Engineer: Which surface does this nanobody cover on its target, a bacterial oxidoreductase FAD/NAD(P)-binding domain-containing protein?

Target: MTAGLPFLFVASGTGISPFHSFVKQYEGLDYQVLHGVRLAEESYEREEYESGRYIACTSQDEKGDFHGRVTDYLIANPVNSDTLCYLCGNCDMIHDVFDILEKQGVKSENILTEVYF

Starting binder: QVQLVESGGGLVQPGGSLRLSCAASGFTFRVIAMGWYRQAPGKQRELVARFGTSGSRKYADSVKGRFTISGDNAKNTVYLQMNSLKPEDTAVYYCNALVILRPEELELEEYWGQGTQVTVSS

Folding the sequences together gives this model.
Amino acid sequence: MTAGLPFLFVASGTGISPFHSFVKQYEGLDYQVLHGVRLAEESYEREEYESGRYIACTSQDEKGDFHGRVTDYLIANPVNSDTLCYLCGNCDMIHDVFDILEKQGVKSENILTEVYF
Amino acid sequence: QVQLVESGGGLVQPGGSLRLSCAASGFTFRVIAMGWYRQAPGKQRELVARFGTSGSRKYADSVKGRFTISGDNAKNTVYLQMNSLKPEDTAVYYCNALVILRPEELELEEYWGQGTQVTVSS
């Protein structure tokens, strides 16, 4: 499903904003965005992404694209070990996602938590 | 040095076909997509088709069903099969490669070929 993607963007809350700006610059770019929010209505920027490129992981309702946390999604949907992974948001999410990605074979150098736009 | 070399352009009648090729060489950075853009006189350059590393393909609405992009990673080459050509397809077609230079800064760069003229005329 996500095998072979060059980019994975994982965000919580407002941490999504830099990724939104980036993906708009290159129409047709191969990426997947996972956005952890509490409720589906918190995914205001959903319409800004190409169809199928944005997954709202809603922890406190079932109206998002995936009920659960971004970590639950990644366990069910592993990424290719060559994927460049960008994490932005709260520290607990970043720590947990980093660990999952390493266990899936993504090298630490391809997991980027301090991105300078 | 990075080079993108297009071939296959030319003059063709409406309803005809052409196959464009773009051979890429000299890349030391990760190529994340290749594709074709076109520019007609007096118009902005527009995306025609893009071939991504996931095997995904994206087409402009105006060419869907008529154009097919494909790639051969072993040859570092992308192709654009253009069928059922129309006068409005007349343009210079440019090969494009999107590469990542500095992953930690999310810095991408586009490389462009010299362009190949496609003319669809009676």

Analyst: It covers a hydrophobic patch around target Phe7, Phe22 and Tyr86, plus neighbouring loops and acidic residues. Structures and binding effects here are predicted from modelled interfaces, not measured. Numbering is sequential along each chain, not by antibody convention.

Engineer: The first candidate has Arg30→Ile and Thr53→Ser. These binder residues originally hydrogen-bond to the backbone of target Asp82 and Gly4, respectively. I claim it beats the starting design. Agree or disagree?

Analyst: Disagree; it is predicted to bind worse. Ile30 grazes target Thr2 and Ser53 rests against Gly4. Losing both hydrogen bonds probably explains it.

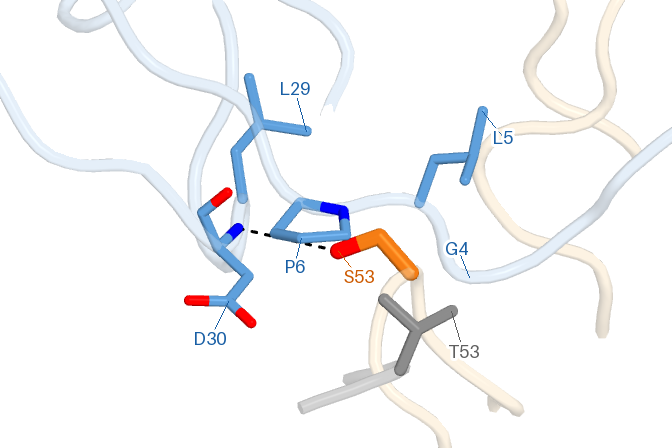
Thr53→Ser near target Gly4 and Pro6, with the old side chain gray, the new one orange and target residues blue. These views use one predicted model apiece and draw its polar contacts as dashes; the text counts only contacts that most of the models share.

Engineer: What is your estimate for Arg30→Gln with Pro103→Tyr? Arg30 bonds to target Asp82; Pro103 touches target Leu84 and bonds through its backbone to Tyr86.

Analyst: Binding weakens, by this estimate. Tyr103 keeps proline's contacts, but Gln30 loses the Asp82 bond and binder Ile100 leaves target Leu84. Either change could be responsible.

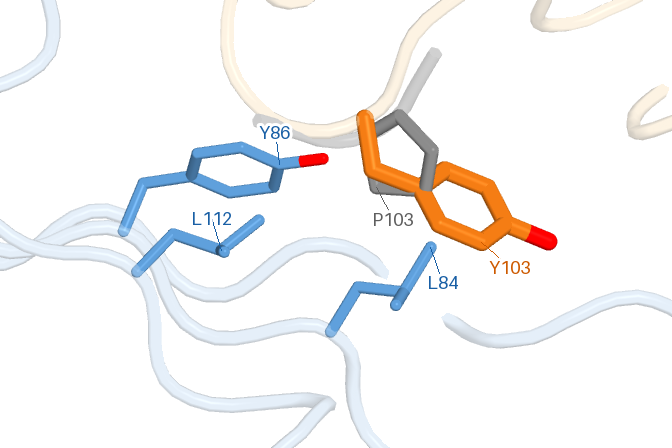
Pro103→Tyr near target Leu84 and Tyr86.

Engineer: Thr53 and Ser54 contact target Gly4, and Ser54 hydrogen-bonds to target Asp30. Are Thr53→Gln and Ser54→Asn predicted to strengthen or weaken binding?

Analyst: Predicted to weaken it. Gln53 bonds to target Gly4 and Asp82, and Asn54 retains Asp30, but binder Arg30 and Ser56 lose their bonds to Asp82 and Asp30. The larger amides may displace their neighbours.

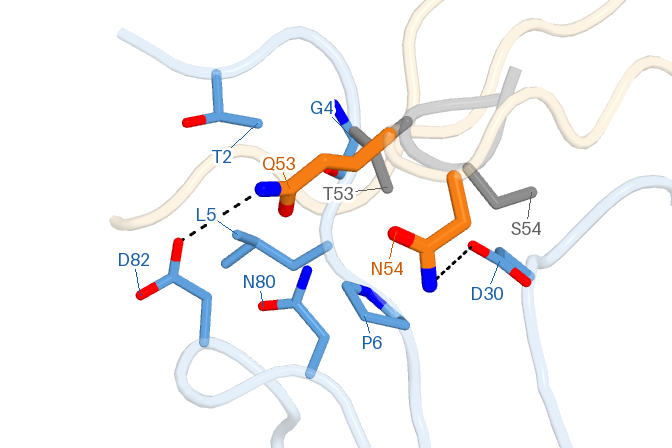
Thr53→Gln and Ser54→Asn near target Gly4, Asp30 and Asp82.

Engineer: What would you anticipate from Arg30→Ile with Leu98→Thr? Arg30 bonds to target Asp82, and Leu98 lies against target Tyr26.

Analyst: A large predicted decline, so the starting design remains the running best. Ile30 meets target Leu5, while Thr98 has no lasting contact. Threonine is probably too short and polar to cover Tyr26.

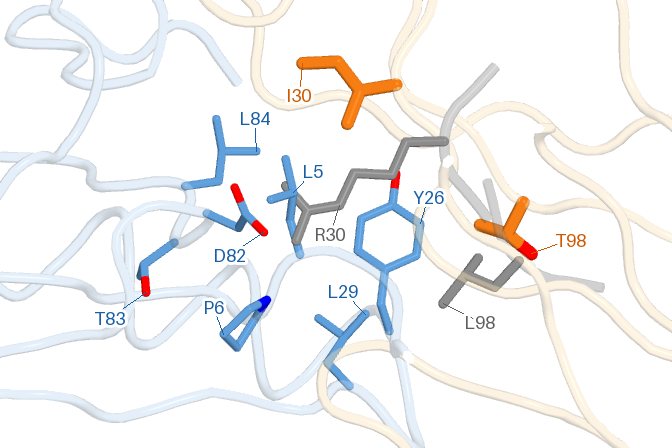
Arg30→Ile and Leu98→Thr near target Leu5, Tyr26 and Asp82.

Engineer: Ala33 has no stable contact, and Ser56 hydrogen-bonds to target Asp30. Are Ala33→Ser and Ser56→Arg deleterious?

Analyst: No, they are predicted to be advantageous, and both carry forward. Ser33 still has no partner, but Arg56 forms a salt bridge with target Glu50. That plausibly outweighs the like charge of nearby target Arg53.

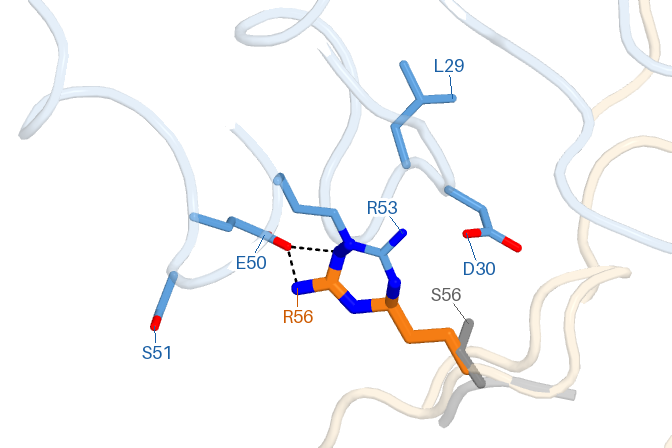
Ser56→Arg near target Asp30, Glu50 and Arg53.

Engineer: Gly52 brushes target Asp30; Ile100 touches target Phe7 and Leu84. I claim Gly52→Tyr with Ile100→Leu beats the running best. Agreed?

Analyst: Agreed, it is predicted to bind better, and both changes stay. Leu100 keeps only Phe7, while Tyr52 covers target Gly28 and Asp30. Binder Ser33, Tyr37 and Arg56 gain polar bonds to target Gly28, Glu27 and Asp30, respectively. The ring may fill a gap and settle this loop.

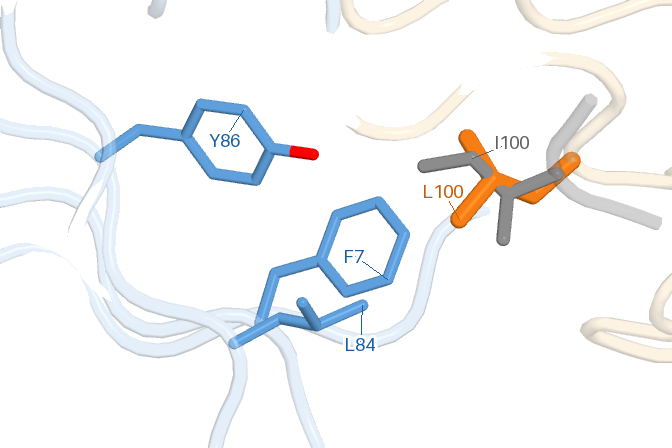
Ile100→Leu near target Phe7 and Leu84.

Engineer: Ser54 bonds to target Asp30, and Leu98 now covers target Tyr26, Gly28 and Leu29. How do you estimate Ser54→Asp with Leu98→Lys?

Analyst: Binding weakens sharply, by this estimate. Asp54 faces the like charge of Asp30, and Lys98 only skims Tyr26. Repulsion and lost hydrophobic contact probably add up.

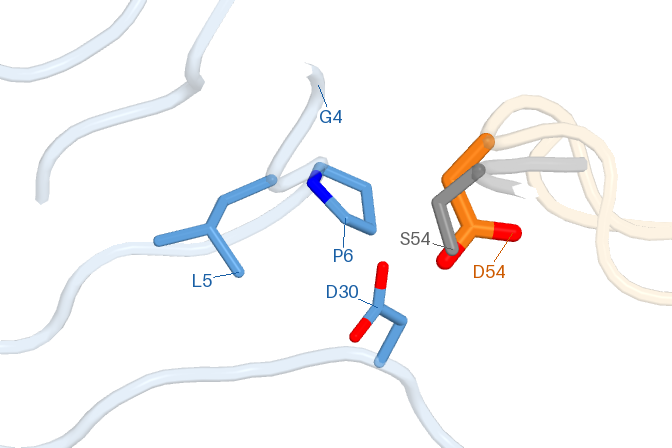
Ser54→Asp near target Asp30.

Engineer: Arg56 pairs with target Asp30 and Glu50. Leu106 nestles among target Phe7, Phe9, Phe22, Tyr86 and Phe117. Do Arg56→Ser and Leu106→Ala strengthen or weaken predicted binding?

Analyst: They are predicted to weaken it. Ser56 loses both salt bridges, and Ala106 cannot reach Phe7 or Phe9, probably leaving the aromatic pocket underfilled.

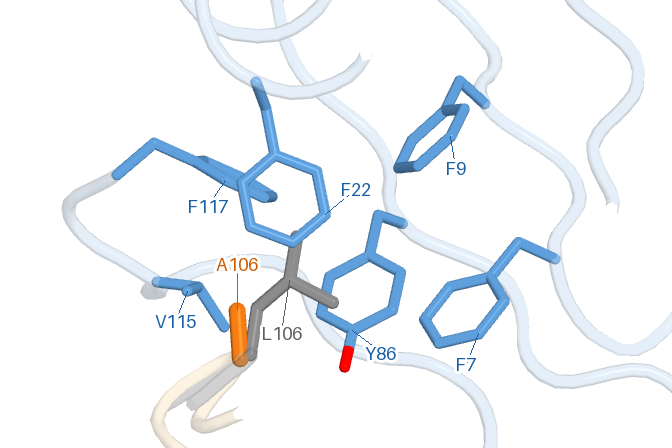
Leu106→Ala among target Phe7, Phe9, Phe22 and Tyr86.

Engineer: Tyr52 covers target Gly28 and Asp30; Thr53 touches target Met1 and shares a backbone bond with Gly4. What would Tyr52→Pro with Thr53→Ser bring?

Analyst: A steep predicted decline. Pro52 keeps only Asp30, Ser53 loses the backbone bond, and binder Ser33 and Tyr37 lose their hydrogen bonds. Proline may distort CDR2, besides removing the aromatic ring.

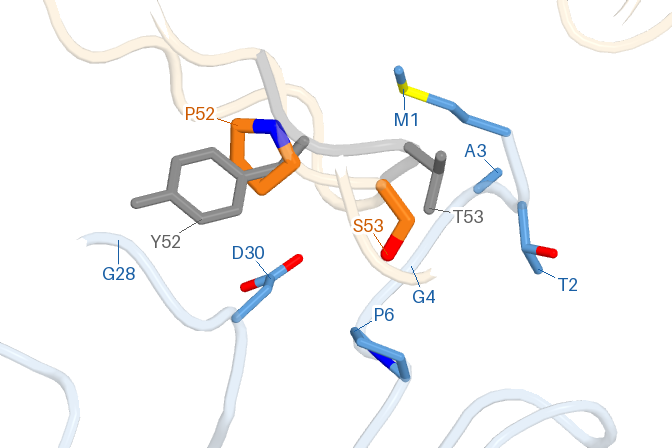
Tyr52→Pro and Thr53→Ser near target Gly4, Gly28 and Asp30.

Engineer: Leu100 touches target Phe7, and Leu106 fills the aromatic pocket. Are Leu100→Val and Leu106→Lys deleterious?

Analyst: Yes, severely, in the prediction. Val100 retains Phe7, but Lys106 only grazes target Tyr86 and Leu112. Burying a charge among those rings is likely too costly.

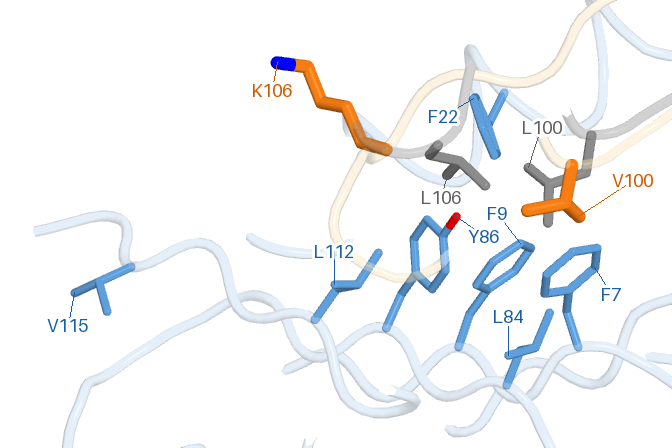
Leu100→Val and Leu106→Lys near target Phe7, Phe22 and Tyr86.

Engineer: Arg56 bridges target Asp30 and Glu50; Leu108 touches target Phe7, Phe22, Tyr26 and Leu29. I claim Arg56→Leu with Leu108→Met beats the running best. Agreed?

Analyst: No, it is predicted to bind far worse. Met108 keeps all but Leu29, whereas Leu56 cannot form salt bridges, which seems the greater loss.

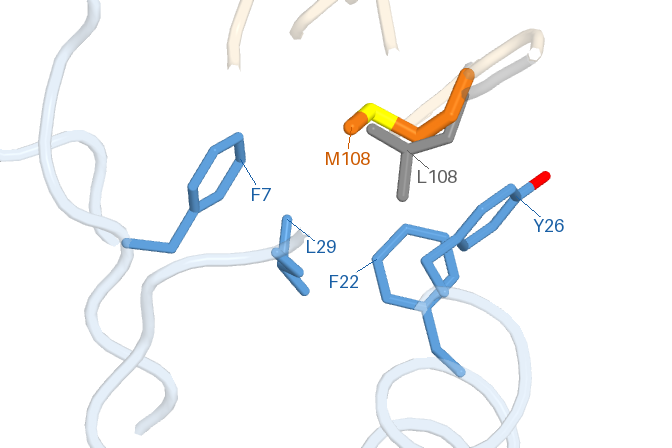
Leu108→Met near target Phe7, Phe22, Tyr26 and Leu29.

Engineer: What is your estimate for Ser54→Arg with Leu98→Ala? Ser54 bonds to target Asp30, and Leu98 covers the target's Tyr26 loop.

Analyst: Binding weakens greatly, by this estimate. Arg54 gains a salt bridge to Asp30, but Ala98 loses contact, and the bonds from binder Ser33 and Tyr37 disappear. The added charge apparently cannot compensate.

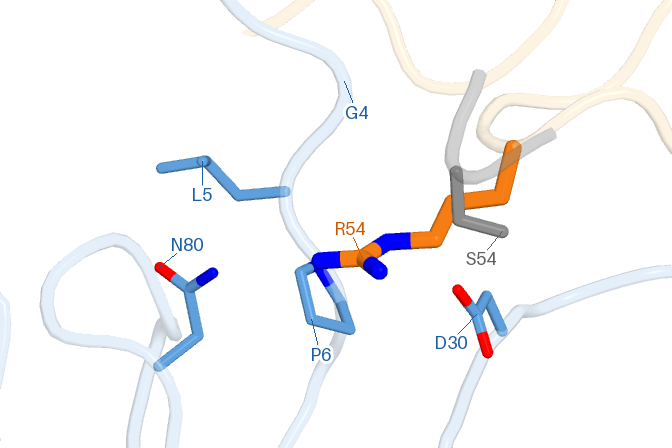
Ser54→Arg near target Pro6 and Asp30.

Engineer: Binder Arg50 rests against target Gly28, and Glu104 skims target Leu112 and Val115. Which way do Arg50→Gln and Glu104→Ser move predicted binding?

Analyst: They are predicted to weaken it considerably. Both new residues make only glancing contact, and binder Tyr37 and Thr53 lose hydrogen bonds. The contacts do not clearly explain so large a drop.

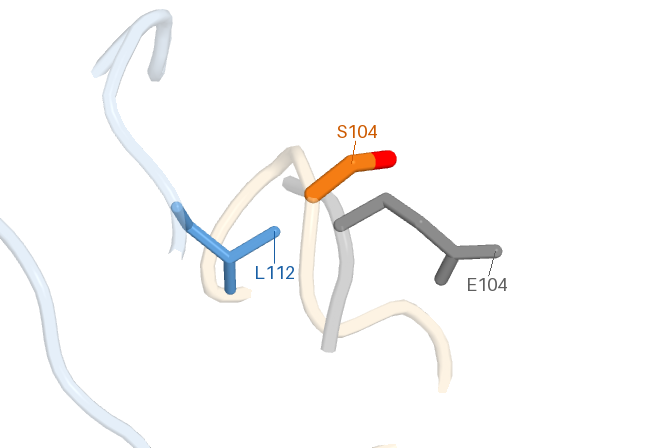
Glu104→Ser near target Leu112.

Engineer: Phe51 touches target Met1, and Leu106 occupies the aromatic pocket. What would you anticipate from Phe51→Leu with Leu106→Gly?

Analyst: A large predicted decline. Leu51 lets go of Met1, and glycine leaves the pocket essentially empty. Both probably sacrifice hydrophobic burial.

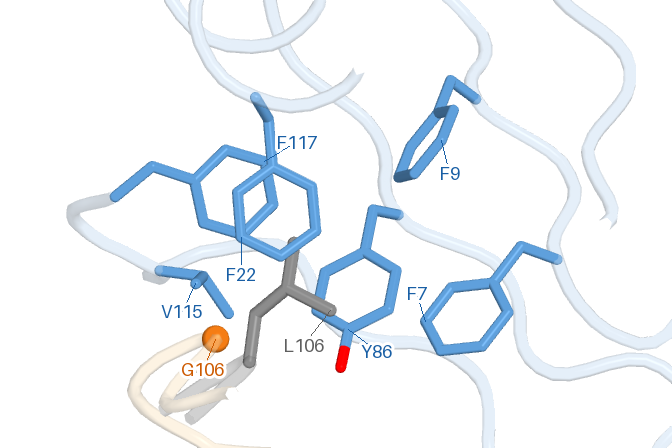
Leu106→Gly among target Phe7, Phe9, Phe22 and Tyr86.

Engineer: Tyr52 covers target Gly28 and Asp30, while Ser54 bonds to that aspartate. Are Tyr52→Ser and Ser54→Tyr deleterious?

Analyst: Yes, strongly, as modelled. Ser52 takes over bonding to Asp30, and Tyr54 lies along target Gly4 to Pro6, but binder Ser33, Tyr37 and Thr53 lose hydrogen bonds. The ring seems more useful beside Gly28.

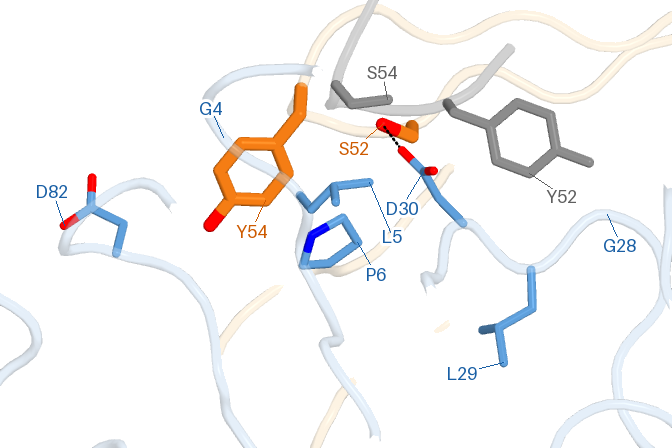
Tyr52→Ser and Ser54→Tyr near target Pro6, Gly28 and Asp30.

Engineer: Tyr52 and Leu98 both touch the target loop around Gly28. I claim Tyr52→Arg with Leu98→Glu beats the running best. Agreed?

Analyst: No, its predicted binding is far worse. Arg52 bonds to the backbone of target Glu27 and Gly28, but Glu98 scarcely reaches Tyr26, and binder Ser33 and Tyr37 again lose their bonds. Charged side chains seem poor substitutes for this packing.

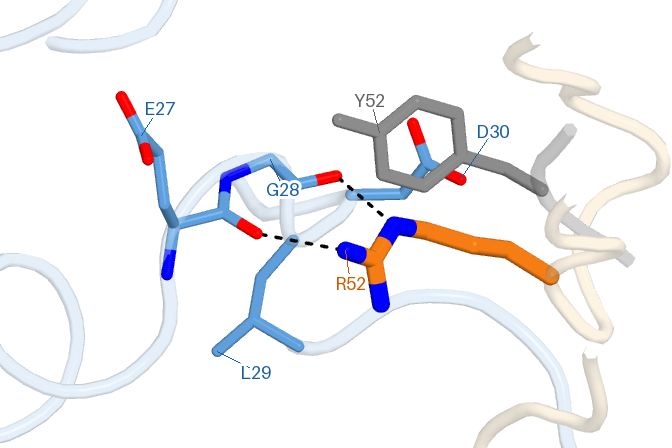
Tyr52→Arg near target Glu27, Gly28 and Leu29.

Engineer: Val31 touches target Met1, and Glu105 brushes target Val115. What is your estimate for Val31→Ile with Glu105→Gly?

Analyst: Binding strengthens, by this estimate, and both join the running best. Ile31 retains Met1, while Gly105 forms a backbone-to-backbone hydrogen bond with target Tyr116. Glycine's flexibility may permit that approach, though the two effects cannot be separated.

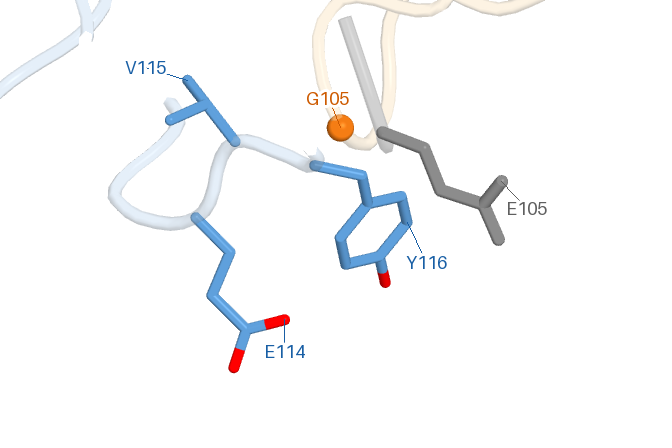
Glu105→Gly near target Val115 and Tyr116.

Engineer: Tyr52 covers target Gly28 and Asp30 and now bonds to Glu27's backbone; Lys58 skims target Glu27 and Glu50. Do Tyr52→Ile and Lys58→Glu strengthen or weaken predicted binding?

Analyst: They are predicted to weaken it greatly. Ile52 keeps the packing without the bond, Glu58 loses contact, and binder Arg56 loses its bridge to Asp30. Another negative charge probably suits this acidic region poorly.

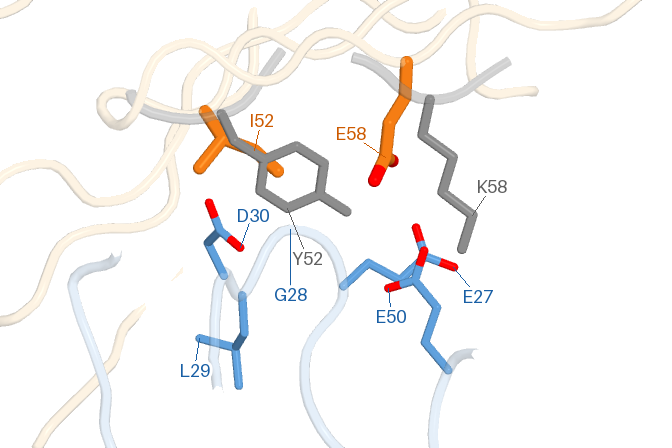
Tyr52→Ile and Lys58→Glu near target Glu27, Asp30 and Glu50.

Engineer: Which design is best overall?

Analyst: The one carrying Val31→Ile, Ala33→Ser, Gly52→Tyr, Ser56→Arg, Ile100→Leu and Glu105→Gly. It is predicted to bind far better than the starting design, with a confidently modelled interface.

Final binder: QVQLVESGGGLVQPGGSLRLSCAASGFTFRIISMGWYRQAPGKQRELVARFYTSGRRKYADSVKGRFTISGDNAKNTVYLQMNSLKPEDTAVYYCNALVLLRPEGLELEEYWGQGTQVTVSS

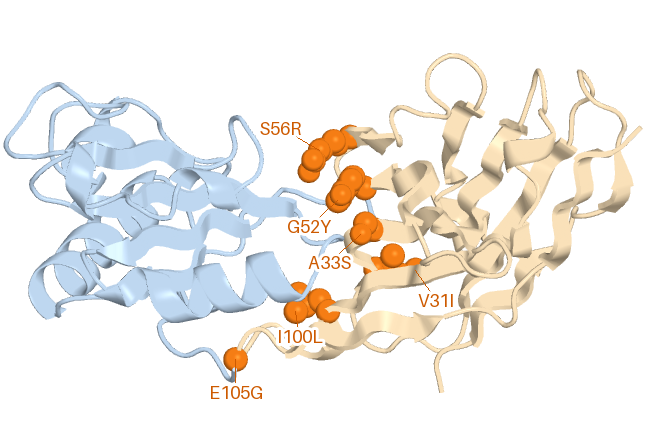
The final complex, with the target pale blue, the binder pale orange and side chains that differ from the start as orange spheres.

Engineer: What does this target want from a binder?

Analyst: The predictions favor leucines in CDR3: Leu106 in the target's aromatic pocket, Leu108 beside it, Leu100 on target Phe7 and Leu98 on the Tyr26 loop. Binder Pro103 and Gly105 add backbone hydrogen bonds. In CDR2, they favor Tyr52 against target Gly28, a small hydrogen-bonding Ser54 at target Asp30, and a positive Arg56 bridging target Asp30 and Glu50.

Because the changes come in pairs, individual contributions remain inferences. Still, the predictions argue against shrinking or charging binder positions 98 and 106, replacing Tyr52 or Arg56, and placing acidic side chains opposite the target's acidic residues.